# A nanobody against the mRNA interferase RelE/StbE

The target was the mRNA interferase RelE/StbE from Bacillaceae, possibly one domain of it.

Target sequence: MKDIQKEIEKLNEYLLRFHTQVFFSRNSLQDFKSYSKGQRKQILALIVKQAMKGAMLKPKGNGNQLHPPLHQFAKIKPKSMSLRVIYRLVEKDEIVEMQIIAIGPRDRNEVYEMAKSRIHLFFEEIQQRGT

Starting nanobody, numbered sequentially rather than by an antibody scheme: EVQLVESGGGLVEAGGSLRLSCVASGLTSGNPTMAWFRQVPGQEREFVSHITLSDGSTYYADSVKGRFTISRDNAKNAMYLQMNELKPDDTAVYYCAAVPLDLDRDTDEELYPFWGQGTQVTVSS

Computed backbone of the complex, before any changes:
């Protein structure tokens, strides 16, 4: 499992040249770790694609914006996978950071309920990184 | 900015050969996967082949195995598709695609953020 952390670090080294970073909350990292090696590579590819699209379209928005209380978040909706990635885009010092709060099944609103239950801890975690 | 530019398309007789090239700019990852897809008008885009930079692994669609060879020239930042024993069924627009990740045998076009404009290959009977 420490290999996953290094995988994310290497991805962020690559993304920095495109003025983009990806951050996994503690909870979303656990979500990510629960997928198979092959699925994790697919999820990262989707995240990279969205992060780069966001960086090219920066300052305007988070793509597929969600309803309150998740209105600060957006989602990645792959056609070929039965999951969603819930994230938020933030610009800091000319870097767009894609902050992942949840990765989970699209069925029965499960991933949205996961994200809603995590909002408080997610923003506490973000604040501790920046202050 | 990442740009992919295909070239080498054209008209060729059945049984002939053609070599496609894709030159990448701005793709400076040490571990990209680069791929060829093709599309016949009115049909969905079809996976052809990909090459993974990390270990040079290649993967091919069953319809092209043994006839097509994907390769890469790191010095020129280029990827190639050598197409031999061409058939009329190979007629399509061929697209270069890339992702800055090591994809195993994933053939899904949705995983690729970067695409070229395409080059036409026409195989006459």
């Amino acid at each position: 499992m420490k290999d996953i952390q290094k995988e994310i670090e290497k991805l962020n080294e690559y993304l920095l040249r495109f003025h983009t970073q990806v951050f996994f909350s503690r909870n979303s990292l656990q979500d990510f770790k629960s997928y198979s090696k092959g699925q994790r590579k697919q999820i990262l590819a989707l995240i990279v694609k969205q992060a780069m699209k966001g960086a090219m379209l920066k300052p305007k928005g988070n793509g597929n914006q969600l309803h309150p209380p998740l209105h600060q978040f957006a989602k990645i909706k792959p056609k070929s996978m039965s999951l969603r990635v819930i994230y938020r885009l933030v610009e800091k010092d000319e870097i767009v950071e894609m902050q992942i709060i949840a990765i989970g099944p699209r069925d029965r609103n499960e991933v949205y309920e996961m994200a809603k239950s995590r909002i408080h801890l997610f923003f506490e975690e973000i604040q501790q990184r920046g202050t | 900015e990442v740009q992919l530019v295909e070239s080498g398309g054209g008209l060729v007789e059945a049984g002939g050969s053609l070599r496609l090239s894709c030159v990448a700019s701005g793709l400076t990852s040490g571990n990209p996967t680069m791929a060829w897809f093709r599309q016949v008008p009115g049909q969905e885009r079809e996976f052809v082949s990909h090459i993974t930079l990390s270990d040079g692994s290649t993967y091919y669609a069953d319809s092209v195995k043994g006839r097509f060879t994907i390769s890469r020239d790191n010095a020129k930042n280029a990827m190639y598709l050598q197409m031999n024993e061409l058939k009329p069924d190979d007629t399509a627009v061929y697209y270069c695609a890339a992702v800055p990740l090591d994809l195993d045998r994933d053939t899904d076009e949705e995983l690729y953020p970067f695409w070229g404009q395409g080059t036409q290959v026409t195989v006459s009977s």

Nothing was measured in a laboratory, so every structure here is computed and every effect on binding is a prediction.

## CDR3 and the target's helices and loop

The first mutant combined V99->I and E110->M in the nanobody's CDR3, and was predicted to weaken binding greatly relative to the starting design. V99 had only grazed the target's A45, but E110 had lain against target residues L46, P78 and K79 and formed hydrogen bonds with K49, K79 and S80. The mutant had no reliable binding pose. Methionine cannot reproduce a carboxylate's hydrogen bonds, which makes position 110 the likelier cause, although the substitutions were not tested apart.

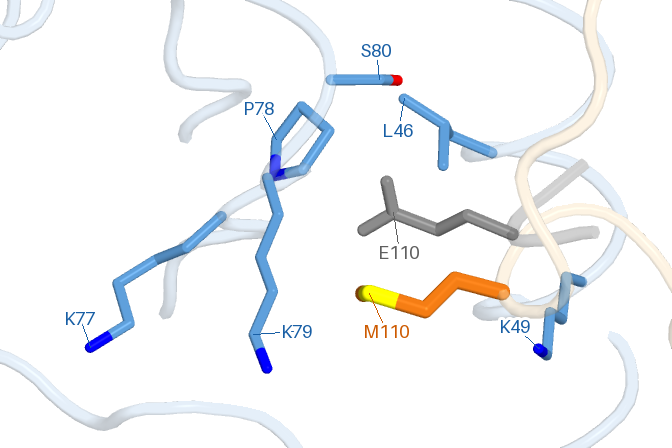
E110->M near target residues L46, K49, P78, K79 and S80, with the old side chain in gray, the new one in orange and the target's residues in blue. The close-ups each come from a single predicted structure, whose polar contacts are dashed; some don't hold up in repeat predictions, and the text doesn't count them.

With P100->Y and D102->S, also in CDR3, predicted affinity fell far below that of the starting design. P100 had rested on the target's Y14 and V48, and D102 had used its backbone to hydrogen-bond to the target's K41. No convincing complex emerged. Serine could in principle keep a backbone bond, so suspicion falls more on replacing a compact, rigid proline with a large aromatic residue.

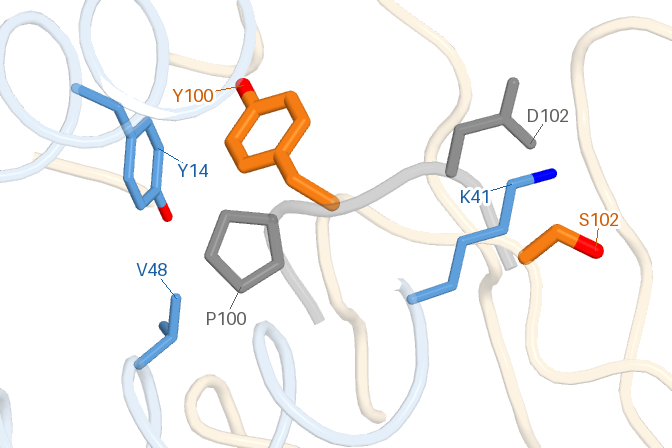
P100->Y and D102->S beside target residues Y14, K41 and V48.

Pairing N31->G in CDR1 with L101->V in CDR3 was predicted to strengthen binding, and this mutant became the current lead. N31 had made no lasting contact, whereas G31 formed a backbone hydrogen bond to the target's Y14. V101 kept the leucine's packing against target residues L44 and A45 and added K41. Glycine may have freed the backbone to approach Y14, and the shorter valine may have sat more snugly on the helix, but their contributions could not be separated.

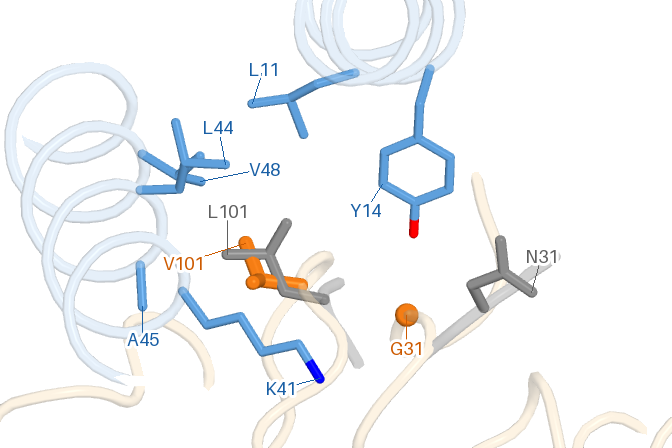
L101->V and N31->G with target residues Y14, K41, L44 and A45.

The mutant carrying V101->F and T107->V in CDR3 came out far behind the current lead in the prediction. V101 had fitted against the target's K41, L44 and A45, while T107 had no regular partner. The mutant could not be placed with confidence. A site that accommodated leucine and valine may have been too shallow for a phenyl ring, though an effect of V107 on the loop's shape remained possible.

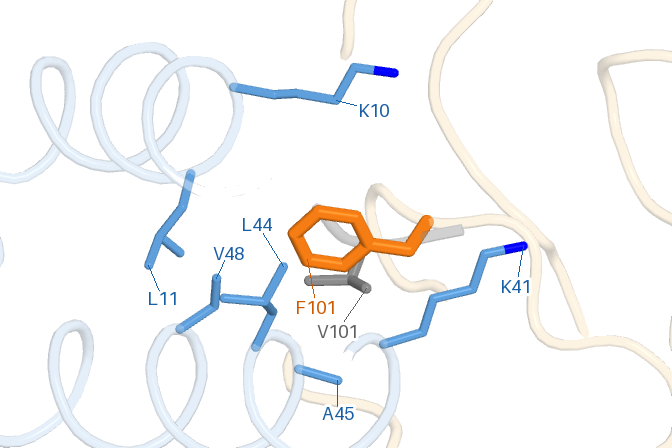
V101->F facing target residues K41, L44, A45 and V48.

## CDR3 along the face from K41 to S80

Introducing lysines into CDR3 through D106->K and P113->K was expected to reduce affinity. K106 touched the target's G38 and Q42 but lacked the aspartate's hydrogen bond to Q42. K113 kept the proline's contact with the target's K49 and also reached M52. Elsewhere, the binder's D108 lost its hydrogen bond to the target's S80. The added packing apparently did not make up for the lost bonds, and positive charge was probably a poor match for this lysine-rich surface.

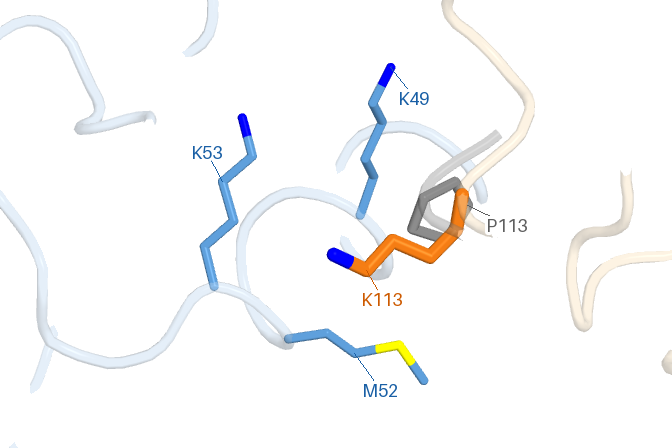
P113->K near target residues K49, M52 and K53.

Predicted affinity fell when L103->F was combined with E109->V in CDR3. In the current lead, L103 only brushed the target's K41 and A45. F103 packed against both, and the binder's F114 gained contact with the target's Y14. Position 109 stayed at the fringe of the target's K49. The contacts did not explain the decline, although removing a negative charge near a lysine may have contributed.

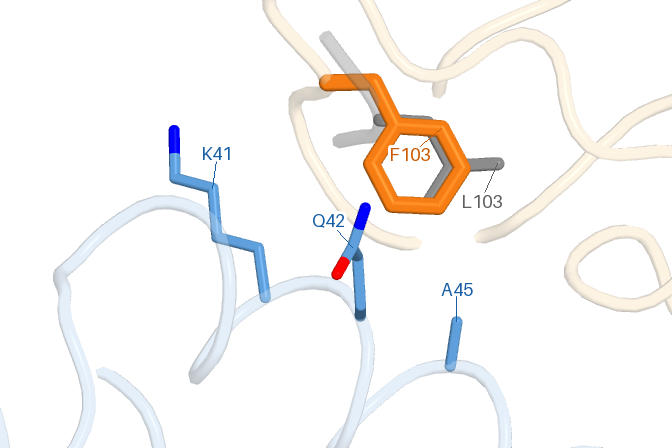
L103->F against target residues K41, Q42 and A45.

L27->I in CDR1, together with E110->I in CDR3, was predicted to weaken binding. I27 still touched the target's R17 but no longer F18. I110 kept the backbone hydrogen bond to the target's K49 and the packing on P78, while losing contact with L46 and the hydrogen bonds to K79 and S80. This suggested that a hydrocarbon side chain could fill the site but not satisfy the loop's polar groups, though either substitution may have carried a cost.

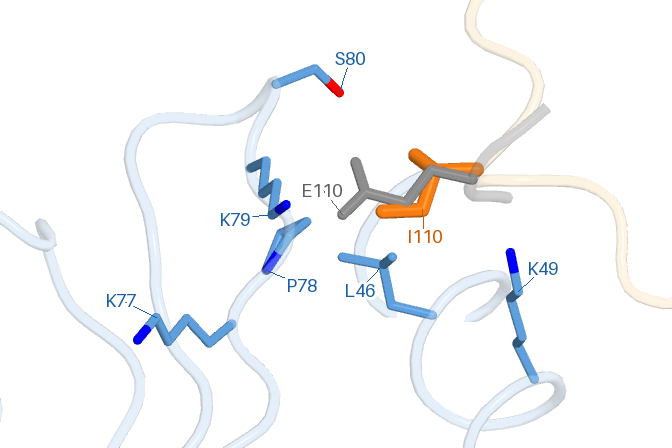
E110->I among target residues L46, K49, P78, K79 and S80.

On its own, L103->A in CDR3 sent predicted affinity sharply down. The leucine had made only glancing contact with the target's K41 and A45, yet trimming it left no dependable pose. Such light contact does not account for so large an effect. The leucine may have supported the conformation of CDR3 itself.

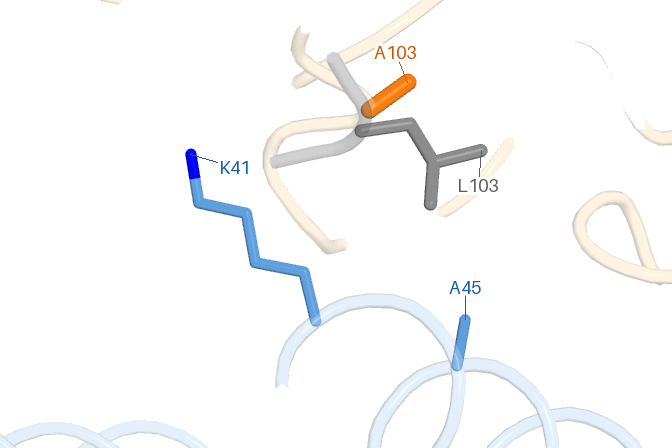
L103->A next to target residues K41 and A45.

A mutant with L103->P and L111->I in CDR3 was expected to reduce affinity severely. L103 had sat at the edge of the interface, while L111 had covered the target's Q42, A45 and L46. Again no credible complex was obtained. Proline restricts the backbone and isoleucine branches closer to it than leucine does, so either could have distorted the loop. Given the alanine result, losing L103 might have been enough.

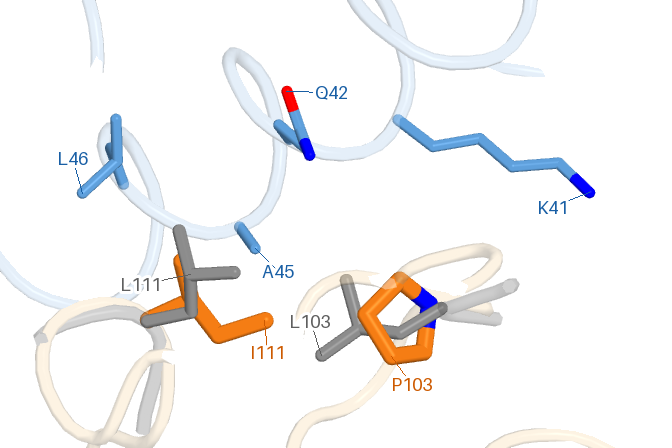
L111->I and L103->P with target residues K41, Q42, A45 and L46.

The single CDR3 substitution D108->N came out ahead in the prediction and was carried forward in the current lead. Asparagine kept the aspartate's hydrogen bond to the target's S80. Elsewhere, the binder's L103 settled against the target's K41, while the binder's E110 lost its packing on L46. The bond to S80 evidently needed no charge, and a neutral amide may have eased repulsion within a CDR3 crowded with acidic residues.

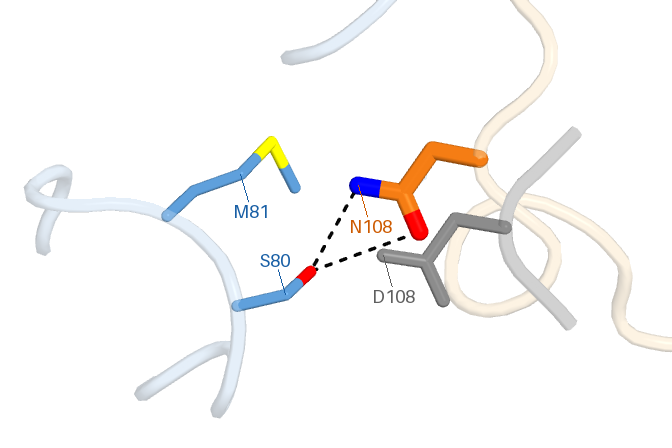
D108->N beside target residues S80 and M81.

## CDR1, CDR3 and the surface around Y14 and K49

L27->V in CDR1 with P100->R in CDR3 was predicted to weaken binding drastically. By this stage L27 hardly reached the target's R17, whereas P100 still lay on the target's Y14 and V48. The mutant yielded no trustworthy pose. Like tyrosine before it, arginine was much larger than proline and lacked its backbone constraint, suggesting that this nonpolar site preferred the small ring. Neither replacement, however, was tried alone.

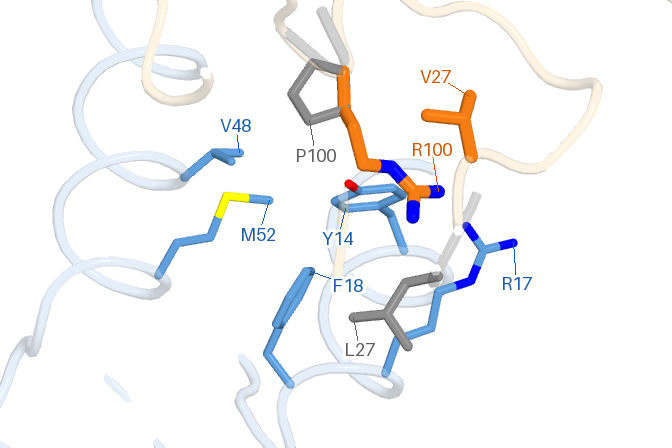
P100->R and L27->V, laid onto the earlier design's pose, near target residues Y14, R17, F18 and V48.

Predicted affinity dropped steeply with T28->E in CDR1 and E110->Y in CDR3. T28 had only skimmed the target's R17, while E110 had hydrogen-bonded to the target's K49, K79 and S80. The mutant's placement was too uncertain to assign contacts. Tyrosine has a hydroxyl, but its bulky ring probably could not present it where the carboxylate had been. The part played by E28 was unresolved.

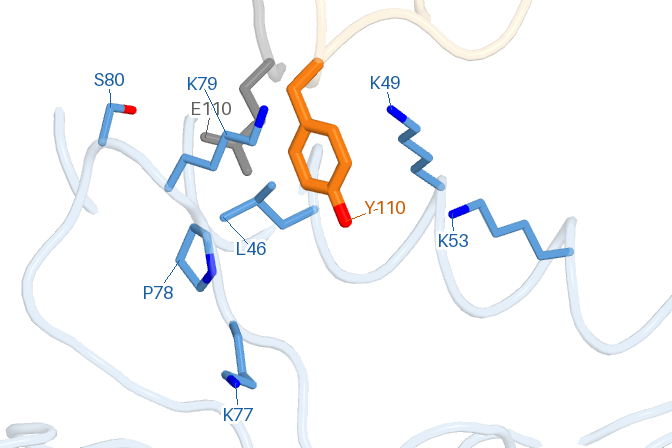
E110->Y near target residues K49, P78, K79 and S80.

Combining T28->S in CDR1 with Y112->Q in CDR3 put the mutant far behind in the prediction. The original residues had made only marginal contact, T28 with the target's R17 and Y112 with its K49, so the absence of a convincing pose had no obvious cause at the interface. An aromatic residue near the base of a nanobody's CDR3 often braces the loop against the framework, and Y112 may have done so here.

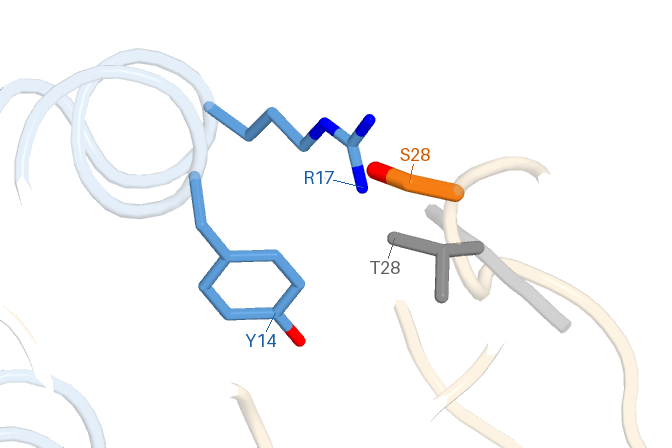
T28->S, laid onto the earlier design's pose, beside target residues Y14 and R17.

At the end of CDR3, P113->D and F114->L were together expected to reduce affinity. P113 had touched the target's K49 and M52, but D113 touched only K49, and formed no salt bridge with it. F114 had lain against the target's F18 and M52, whereas L114 made no consistent contact. The binder's L103 also slipped off the target's K41. The two rings seem to have covered this nonpolar patch better than their replacements did.

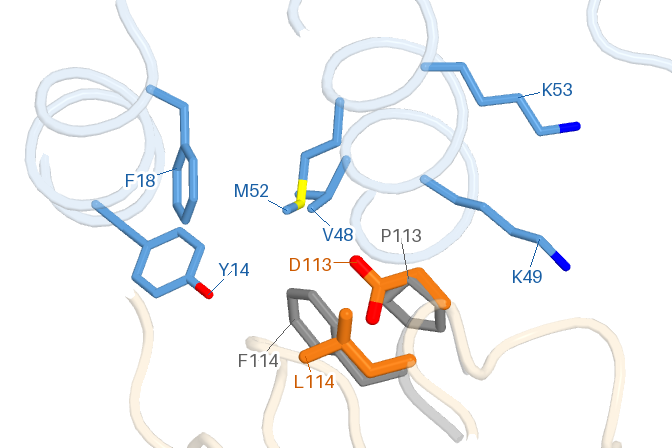
P113->D and F114->L with target residues F18, K49 and M52.

P32->A in CDR1, accompanied by the reversion N108->D in CDR3, was predicted to weaken binding. Position 32 had no stable target contact with either residue. D108 still hydrogen-bonded to the target's S80, but the binder's L103 lost the packing on the target's K41 that had appeared with asparagine. This mirrored the earlier single substitution, so the reversion could plausibly explain the decline.

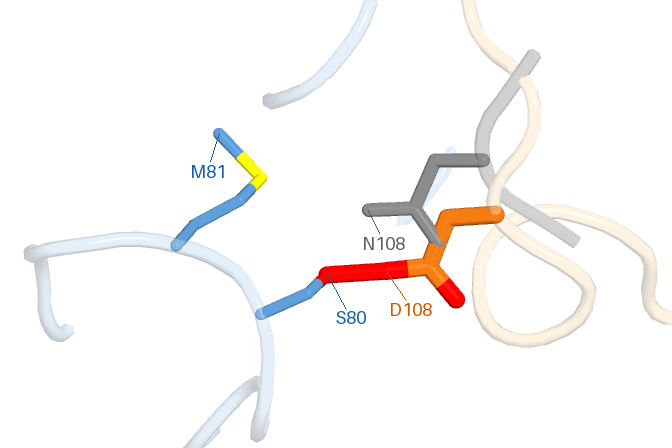
N108->D beside target residues S80 and M81.

For Y112->L with F114->M in CDR3, predicted affinity fell a long way. Y112 had been peripheral to the target's K49, and F114 had packed against the target's F18 and M52. No well-defined complex was found. Both replacements were hydrophobic, which suggested that aromatic shape mattered at one or both positions, whether for touching the target or for supporting the loop.

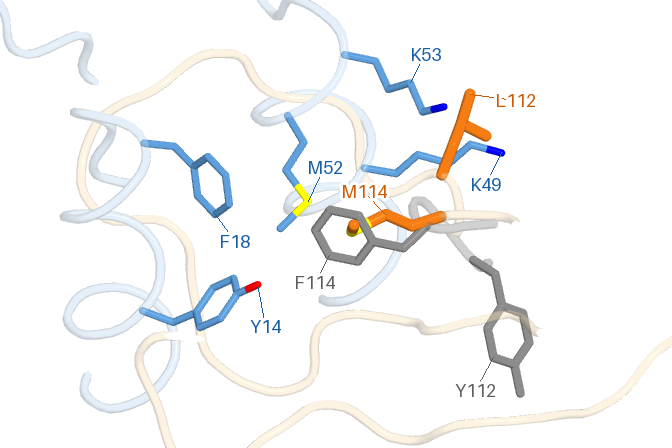
F114->M and Y112->L, laid onto the earlier design's pose, near target residues F18, K49 and M52.

## CDR1 at Y14 and the middle of CDR3

The CDR1 substitutions T28->P and P32->A were expected to enhance affinity, and the mutant became the current lead. Where T28 had grazed the target's R17, P28 packed against the target's Y14, and the binder's G26 gained a backbone hydrogen bond to the same tyrosine. A32 remained without a steady contact. Proline stacks well on aromatic rings, an option that glutamate and serine had not offered. Removing P32 may also have helped the loop rearrange, so the gain belonged to the pair.

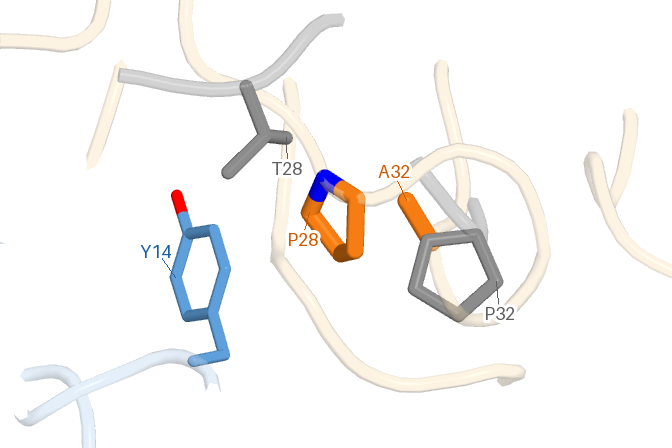
T28->P at target residue Y14, with the old binder laid onto the new pose.

With N108->D and L111->A in CDR3, the mutant came out far behind in the prediction. N108 had hydrogen-bonded to the target's S80, and L111 had spanned the target's Q42, A45 and L46. The mutant had no reliable pose. Since earlier designs had docked with D108, the larger part of the loss probably came from alanine leaving that helical surface uncovered.

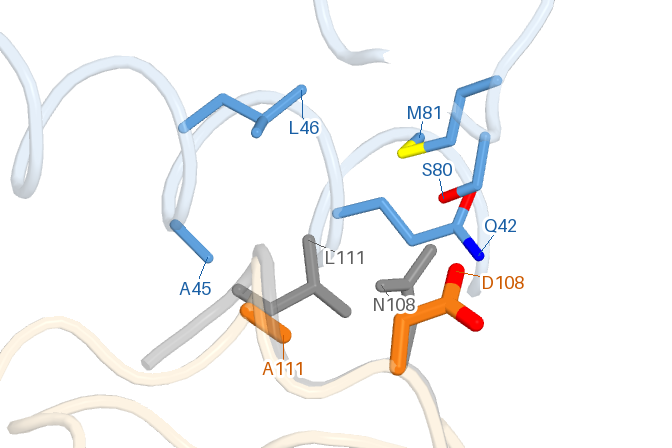
L111->A and N108->D, laid onto the earlier design's pose, with target residues Q42, A45, L46 and S80.

## The whole interface

The best design carried T28->P, N31->G, P32->A, L101->V and D108->N. It came out far ahead of the starting nanobody in the prediction, although its modelled interface was only moderately confident.

Final sequence: EVQLVESGGGLVEAGGSLRLSCVASGLPSGGATMAWFRQVPGQEREFVSHITLSDGSTYYADSVKGRFTISRDNAKNAMYLQMNELKPDDTAVYYCAAVPVDLDRDTNEELYPFWGQGTQVTVSS

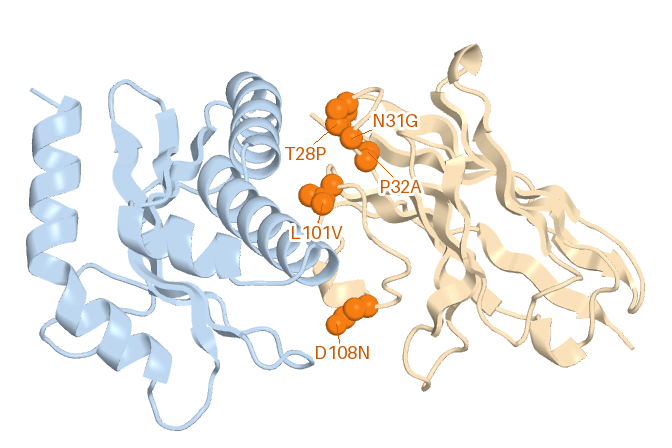
The final complex, with the target in pale blue, the binder in pale orange and the side chains that differ from the start as orange spheres.

## What the target asked of a binder

The predictions favored a CDR3 that laid closely fitting nonpolar side chains along the target's helix from K41 to M52. On the binder, these were a compact P100 against Y14 and V48, a small aliphatic V101 against K41, L44 and A45, and L111 over Q42, A45 and L46, followed by the rings of P113 at K49 and F114 at M52. Leucine at 103 was favored despite its modest contact, and every mutant that replaced Y112 also fared badly.

Polar groups completed the fit. The binder's D102 backbone bonded to the target's K41, D106 to Q42, and E110 to K49 and the loop at K79 and S80. At 108, neutral asparagine was preferred to aspartate. In CDR1, the favored loop brought P28 and the G26 backbone onto the target's Y14, with glycine at 31 and alanine at 32.

The predictions argued against bulky residues at 100 or 101, lysines at 106 and 113, nonpolar or aromatic replacements for E110, and loss of the leucines at 103 and 111 or the aromatic rings at 112 and 114. Only L103->A and D108->N were tested singly, so the other preferences were inferred from paired substitutions.